# A Nanobody Interface on a Glutaredoxin Domain

The most distinctive residue of this site is a cysteine, the first in a Cys-Gly-Tyr-Cys motif of the kind glutaredoxins use for thiol-disulfide chemistry. The target is a glutaredoxin domain-containing protein from a bacterial candidate phylum; the binder is a nanobody, which reaches its target mainly through three loops, CDR1 to CDR3. All structures and binding effects described here are computed, not measured in a laboratory.

Target sequence: MSKITIYSTATCGYCKMLKSYLQSKDIDYDEKHADQDQKLAEELYEKSGQLGVPFTIIEKEDGTVEKVLGFDRNKINSVLGIA

Starting binder sequence: QVQLVESGGGVVQTGDSLMLSCTVSGHTSSVRLAGWFRQTPRKQREFVAAINVRDGITIYGNSVKGRFTVSRDNAKNMVYLRMNSLKPEDTAVYFCAVQVNTVRPPVPAEKYHYWGQGTQVTVSS

Predicted structure:
């Protein structure tokens, strides 16, 4: 099973859409609130090179790590194997 | 098109605080990221701080962390830089700049699409 981490903020509409999409597929995720903790904002920058949200890290069972900028449903589906 | 005008610069003493303002006009709805940079005659332009204007996420250059705060007021199309505990080393021309349409890396100056003309900050000993 993949481990999913989403960087988000309270006012981010696409973050809400991404979370709703994953919940509709019964997919668990962890959330990092980049607007509530400056260390998480710095972590977002270090891992993604930019300050946009949502930003999703998917750690697959085989050890590969995929990074998805924005609510890119096609890429989320491809990485997670959703038809 | 987006236009930027900085204000609030001046001459202050070591230890003082100062707030710079950046008035953003034109196609303001296209703005995604606002940044502050500073320039002295003998150094490359230095990244100071940036803010994602829609989501409020901020990042700071190492030399200003803990002393400077970037913020925005989207209703007024304003971006601010509050500078506390000023040092002579903070003396520079301060520029605001913006990225439009998409969020790009915040530190490289060449990633910014529109720039203000700058405002001078001078910190006396």

Numbering runs sequentially along each chain and follows no antibody scheme. The cysteine is target Cys12, in a loop beside Thr9 and Thr11. Nearby lie a second loop, Gly49 to Val53, and a helix presenting Gln38, Ala41, Glu42, Leu44 and Tyr45. In the starting model, binder CDR2 supplies most of the contacts. Binder Leu33 (CDR1) and CDR3 add packing on target Leu51 and Tyr45, and binder Lys65 forms a salt bridge with target Glu42.

## CDR2 and CDR3 against the target loops

The first mutant carries Asn52Arg/Asp55Tyr, both in CDR2. The Asn52 side chain hydrogen-bonds to the backbone of target Leu51; Asp55 hydrogen-bonds to Thr9 and packs on Thr9 and Val53. Should Asn52Arg/Asp55Tyr be adopted, the target is predicted to be held far more weakly. The model finds no reliable placement for either new side chain, so contacts cannot explain the loss; the larger, charged arginine may fit poorly where asparagine sat. The starting design remains the working design.

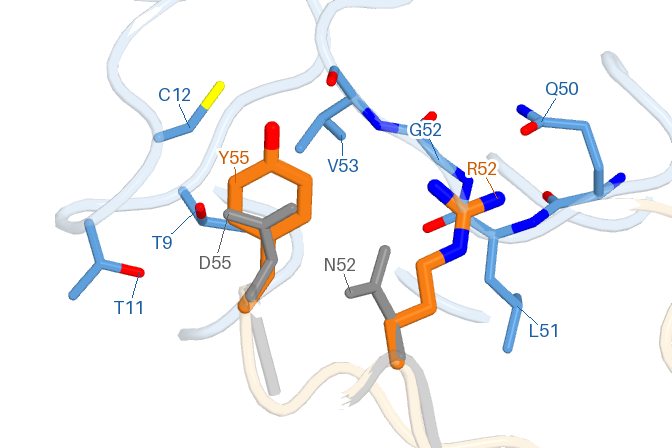
Asn52Arg/Asp55Tyr laid onto the earlier design's pose, near target Thr9, Cys12, Leu51 and Val53; old side chains are gray, new ones orange and target residues blue. Dashes in these pictures mark polar contacts in a single prediction; the text follows the consensus of the predictions, so the two can differ.

The next mutant, Val103Ser/Pro105Leu, alters CDR3. Val103 packs on target Leu51, while Pro105 only grazes Gly49 and Gln50. Computed scoring of Val103Ser/Pro105Leu against the target places it far below the working design, which stands. Neither new residue has a dependable position. Small, polar serine probably offers Leu51 less than valine does, but the pair is not separated.

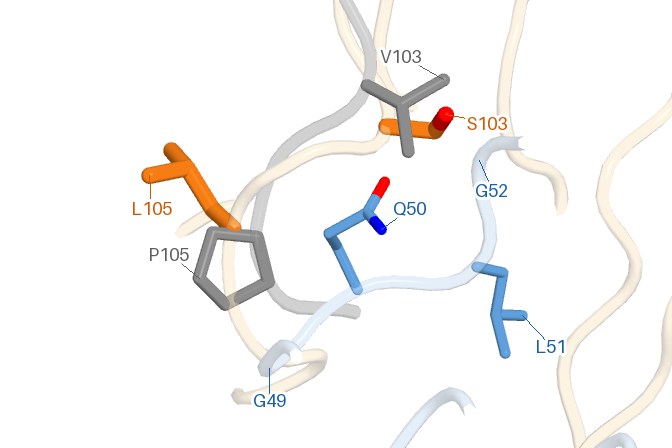
Val103Ser/Pro105Leu near target Gly49, Gln50, Leu51 and Gly52.

Asp55Tyr returns, now as Asp55Tyr/Val103Pro. The old residues are again Asp55, bonded to target Thr9, and Val103, packed on Leu51. With Asp55Tyr/Val103Pro, binding is predicted to come out stronger than for the working design, and both substitutions are carried forward. Tyr55 packs on Thr9, Cys12 and Val53, and Pro103 merely brushes Gln50 and Gly52. Neighboring Arg104 now packs on Gln50 and Leu69, its side chain hydrogen-bonding to the Leu69 backbone, while Ile59 and Pro106 lose Tyr45. A larger, uncharged residue at 55 may cover the cysteine loop better than aspartate, though the credit is shared.

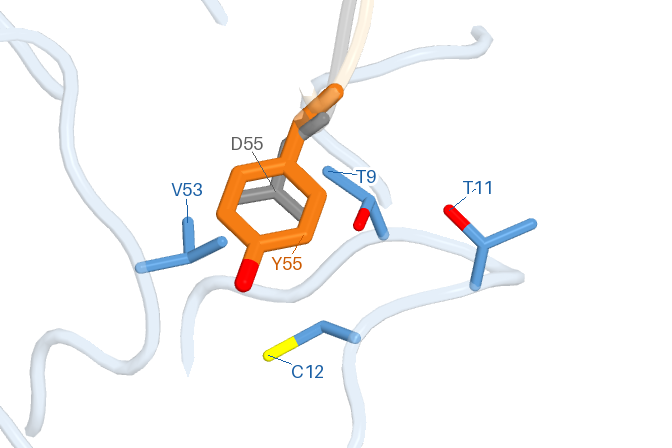
Asp55Tyr near target Thr9, Thr11, Cys12 and Val53.

## The helix-facing strand and the CDR3 arm

Ile59Tyr/Arg104Gly replaces a CDR2 residue that packs on target Glu42 and Leu51, and the CDR3 arginine that reaches Gln50 and Leu69. The Ile59Tyr/Arg104Gly variant is predicted to lose a great deal of affinity, and the working design is kept. No trustworthy pose emerges. Glycine has no side chain with which to replace arginine's contacts, a plausible part of the loss.

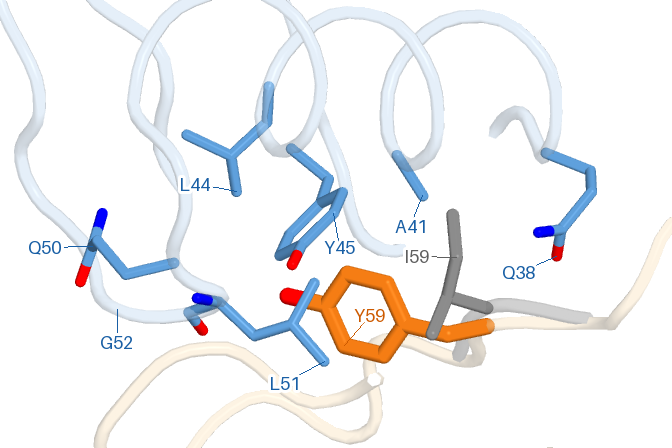
Ile59Tyr laid onto the earlier design's pose, near target Ala41, Leu44, Tyr45 and Leu51.

Tyr55Trp/Pro106Phe enlarges two side chains. Tyr55 packs on target Thr9, Cys12 and Val53; Pro106 has only glancing contact with Tyr45, Gly49 and Gln50. The binder bearing Tyr55Trp/Pro106Phe is predicted to engage the target far less tightly than the working design, which is retained. Yet Trp55 keeps its predecessor's contacts and adds Thr11, and Phe106 packs on Gly49 and Gln50. Arg104 loses its bond to the Leu69 backbone, but the contacts do not account for so large a fall.

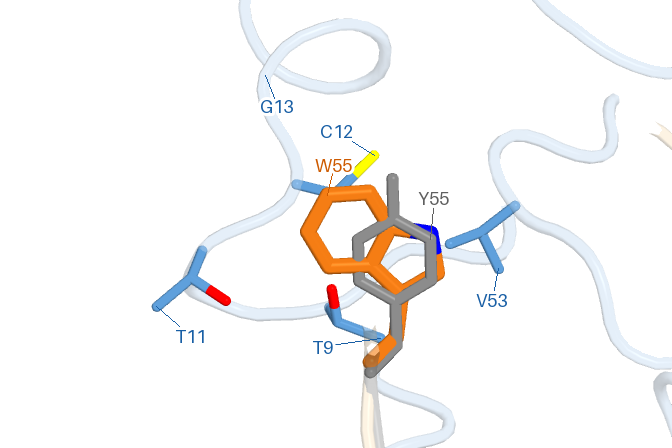
Tyr55Trp near target Thr9, Thr11, Cys12 and Val53.

Arg54Tyr/Pro106Leu pairs a CDR2 residue that skims target Thr11 with the lightly engaged CDR3 proline. In terms of predicted binding, Arg54Tyr/Pro106Leu is a step backward from the working design and is not kept. Tyr54 still only skims Thr11, Leu106 packs on Gln50, and Ile59 regains Tyr45. These gains leave the weaker prediction unexplained.

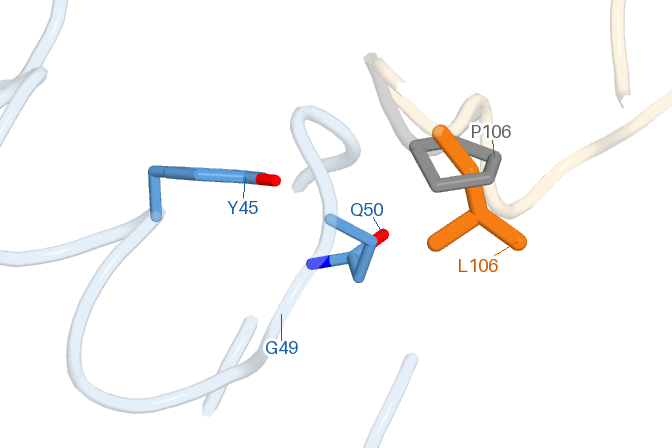
Pro106Leu near target Tyr45, Gly49 and Gln50.

Ile59Leu/Val107Ile exchanges aliphatic residues. Ile59 packs on target Glu42 and Leu51, and Val107, in CDR3, on Tyr45. Should Ile59Leu/Val107Ile be adopted, the target is predicted to be held about equally tightly; the working design is unchanged. Leu59 adds Tyr45, Ile107 keeps it, and Pro106 packs on Tyr45 and Leu51, but Arg104 loses its contacts with Gln50 and Leu69. Similar nonpolar character probably makes the swaps tolerable.

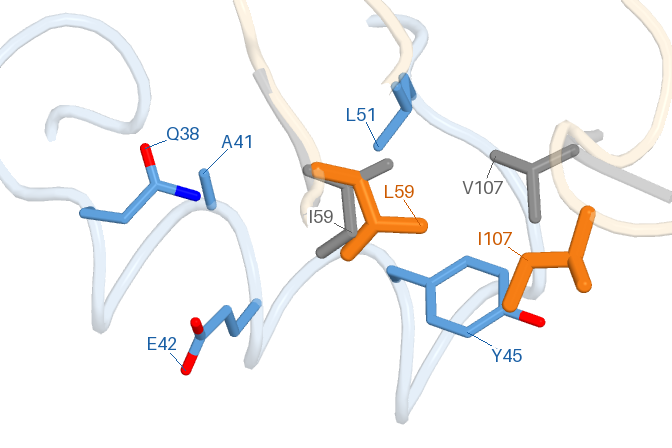
Ile59Leu/Val107Ile near target Glu42, Tyr45 and Leu51.

## The CDR3 tip and the CDR2 core

Pro103Gly/Pro105Arg changes two CDR3 prolines. Pro103 brushes target Gln50 and Gly52; Pro105 packs on Leu51 and pairs with it, backbone to backbone. Computed scoring of Pro103Gly/Pro105Arg places it level with the working design, which continues unaltered. Gly103 has no steady contact and Arg105 only grazes Gly49. Ile59 gains Tyr45 but loses Glu42, and Pro106 gains Tyr45 and Leu51, while Leu33 loses Leu51 and Tyr55 loses Thr9. The gains and losses may roughly cancel.

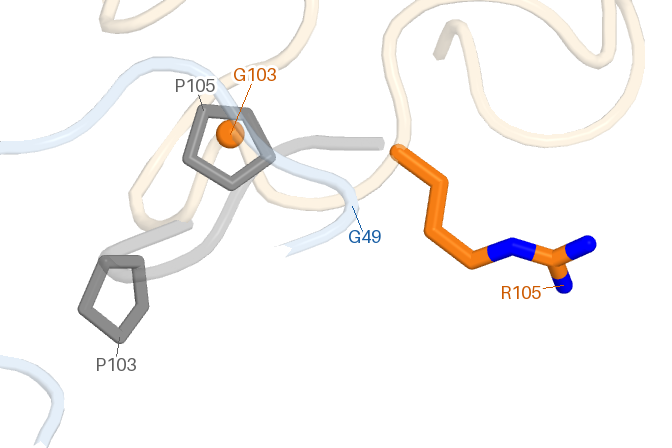
Pro103Gly/Pro105Arg near target Gly49, with the old binder laid onto the new pose.

Ile57Ser/Thr58Phe alters the middle of CDR2. Ile57 packs on target Thr9, Ala34, Ala41, Leu44, Leu51 and Val53; Thr58 hydrogen-bonds to Gln38 through both backbone and side chain. With Ile57Ser/Thr58Phe, binding is predicted to come out far weaker than for the working design, which stays in place. The new residues cannot be placed with confidence. Serine is probably too small and polar for this largely nonpolar pocket, and phenylalanine cannot replace threonine's side-chain hydrogen bond.

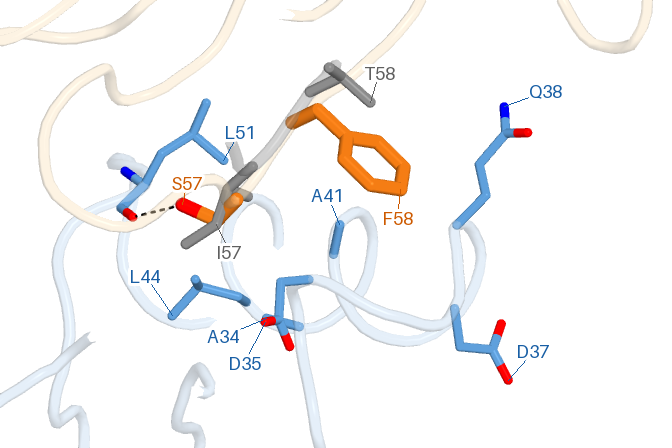
Ile57Ser/Thr58Phe near target Ala34, Gln38, Ala41, Leu44 and Leu51.

Pro105Leu/Pro106Glu revisits CDR3. Pro105 pairs with and packs on target Leu51; Pro106 makes only slight contact. The Pro105Leu/Pro106Glu variant is predicted to gain affinity, and both substitutions join the working design. Leu105 keeps the backbone pairing, adds a hydrogen bond from its backbone to Gln50, and packs on Leu51 and Gly52. Glu106 still only grazes Gly49 and Gln50. Ile59 regains Tyr45, and the Arg104 side chain bonds to the Ser48 backbone instead of Leu69's, though Leu33 and Ile57 lose Leu51. Leucine's nonpolar bulk may suit Leu51, but the pair shares the credit.

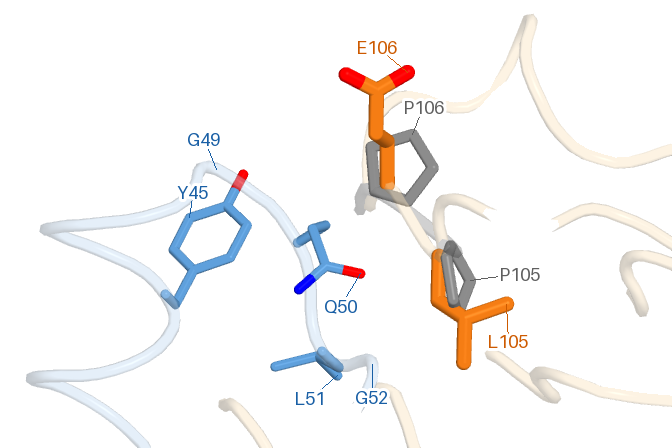
Pro105Leu/Pro106Glu near target Tyr45, Gly49, Gln50, Leu51 and Gly52.

## Around the cysteine loop, with CDR3 partners

Tyr55Arg/Arg104Asn touches both arms of the interface. Tyr55 packs on target Thr9, Cys12 and Val53; Arg104 bonds to the Ser48 backbone and packs on Gln50 and Leu69. The binder bearing Tyr55Arg/Arg104Asn is predicted to engage the target far less tightly than the working design, which is kept. Arg55 preserves all three contacts, but Asn104 retains only Gln50, and Leu105 loses Gly52. Asparagine is shorter than arginine, which may explain its lost reach.

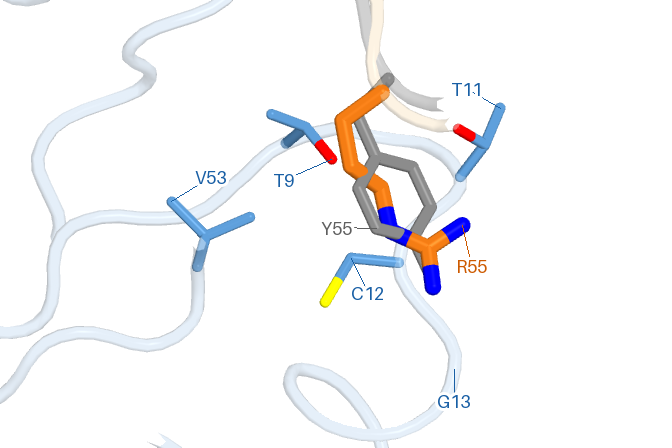
Tyr55Arg near target Thr9, Thr11, Cys12 and Val53.

Tyr55Ile/Leu105Pro replaces the same tyrosine, along with the leucine that contacts target Gln50, Leu51 and Gly52. In terms of predicted binding, Tyr55Ile/Leu105Pro is a step backward from the working design and is set aside. Ile55 loses Cys12, and Pro105 loses the bond to Gln50. Leu33 regains Leu51, but Ile57 gives up Ala41, Leu44 and Val53. The reduced contact plausibly contributes, without assigning blame to either change.

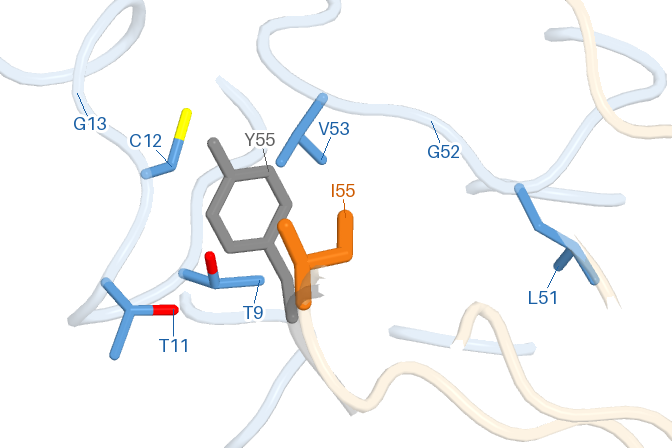
Tyr55Ile near target Thr9, Cys12, Leu51 and Val53.

Tyr55Gln/Ile59Leu affects CDR2 alone. Tyr55 covers target Thr9, Cys12 and Val53; Ile59 packs on Glu42, Tyr45 and Leu51. Should Tyr55Gln/Ile59Leu be adopted, the target is predicted to be held more tightly, and both substitutions are carried forward. Gln55 hydrogen-bonds to Thr9 and packs on Cys12 and Val53; Leu59 keeps all of isoleucine's contacts. Glutamine's polar, uncharged side chain may combine bonding with coverage, although the pair is never separated.

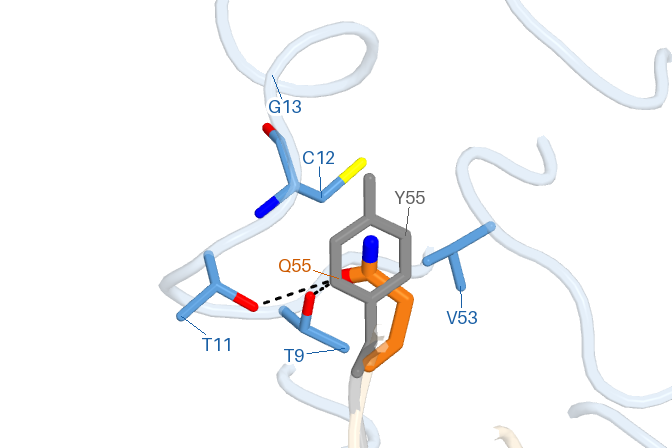
Tyr55Gln near target Thr9, Thr11, Cys12 and Val53.

## Asn52, Leu59 and the CDR3 edge

Asn52Met/Glu106Asp removes the asparagine whose side chain bonds to the target Leu51 backbone and shortens Glu106, which grazes Gly49 and Gln50. Computed scoring of Asn52Met/Glu106Asp places it far below the working design, which stands. Met52 packs on Leu51 and Gly52, and Asp106 hydrogen-bonds to Tyr45, but Gln55 loses every listed contact. Methionine cannot readily replace asparagine's hydrogen bond, a likely part of the cost.

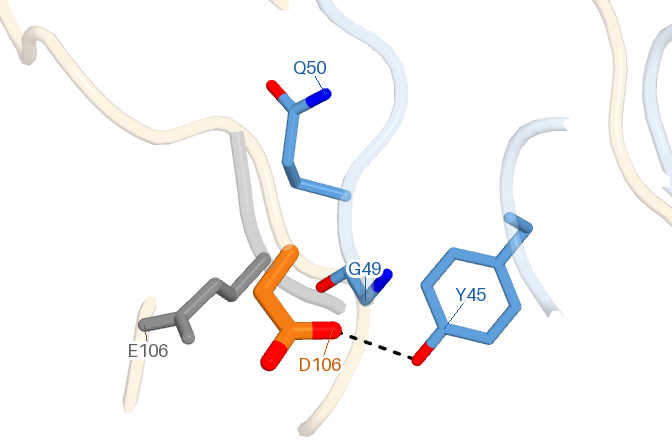
Glu106Asp near target Tyr45, Gly49 and Gln50.

Ala50Gly/Leu59Lys changes two CDR2 residues: Ala50, lightly touching target Leu51, and Leu59, packed on Glu42, Tyr45 and Leu51. With Ala50Gly/Leu59Lys, binding is predicted to come out far weaker than for the working design, which remains. The model gives no secure position for either residue. Lysine's charge probably suits the nonpolar contact with Leu51 poorly, even with Glu42 nearby.

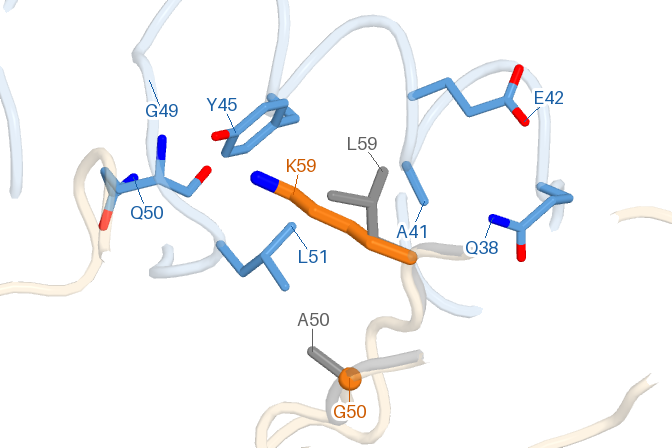
Ala50Gly/Leu59Lys laid onto the earlier design's pose, near target Glu42, Tyr45 and Leu51.

Leu105Glu/Val107Leu returns to CDR3, where Leu105 pairs with target Leu51 and packs on Leu51 and Gly52, and Val107 packs on Tyr45. The Leu105Glu/Val107Leu variant is predicted to lose affinity, so the working design is retained. Glu105 keeps the pairing and Leu51 but drops Gly52; Leu107 adds a hydrogen bond from its backbone to Tyr45. Ile57 gains Leu51, and Arg104 trades Leu69 for Gln50. A charged side chain is probably less suited than leucine to packing here.

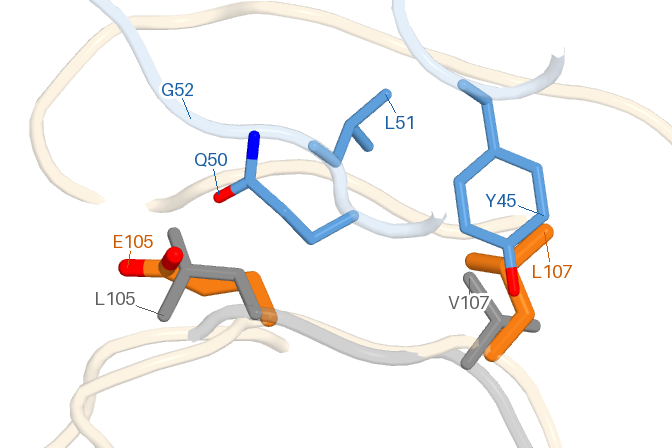
Leu105Glu/Val107Leu near target Tyr45, Gln50, Leu51 and Gly52.

## The resulting interface

The best design overall carries Asp55Gln/Ile59Leu/Val103Pro/Pro105Leu/Pro106Glu relative to the start. Its predicted binding is far stronger than the starting design's, and its interface is modelled with confidence.

Final binder sequence: QVQLVESGGGVVQTGDSLMLSCTVSGHTSSVRLAGWFRQTPRKQREFVAAINVRQGITLYGNSVKGRFTVSRDNAKNMVYLRMNSLKPEDTAVYFCAVQVNTPRLEVPAEKYHYWGQGTQVTVSS

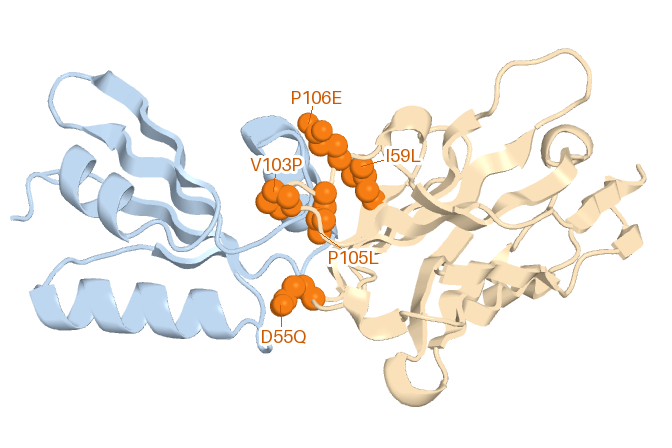
The whole final complex, with the target pale blue, the binder pale orange and the side chains that differ from the start shown as orange spheres.

## What this target wants from a binder

The predictions favor a CDR2 that does most of the work. Position 57 appears to want a nonpolar side chain for the pocket around target Ala41 and Leu44, and position 58 a threonine bonded to Gln38. Position 59 favors leucine or isoleucine; tyrosine and lysine both accompany large predicted losses. Asn52 is best kept for its bond to the Leu51 backbone, as arginine and methionine both fare badly in pairs. At 55, near Cys12, glutamine is the favored choice, though contact alone does not predict success there: tryptophan and arginine keep the packing yet appear in much weaker mutants.

In CDR3, Arg104 seems worth keeping for its reach toward Ser48 and Leu69. Position 105 favors leucine against Leu51, depending on its partners, and 107 a modest aliphatic residue against Tyr45. Positions 103 and 106 are less settled: their contacts are slight, and their effects are never isolated. Lys65, paired with Glu42, is untested. The predictions advise against putting charge into the Leu51 contacts, trimming Arg104, or trading hydrogen bonds for bulk.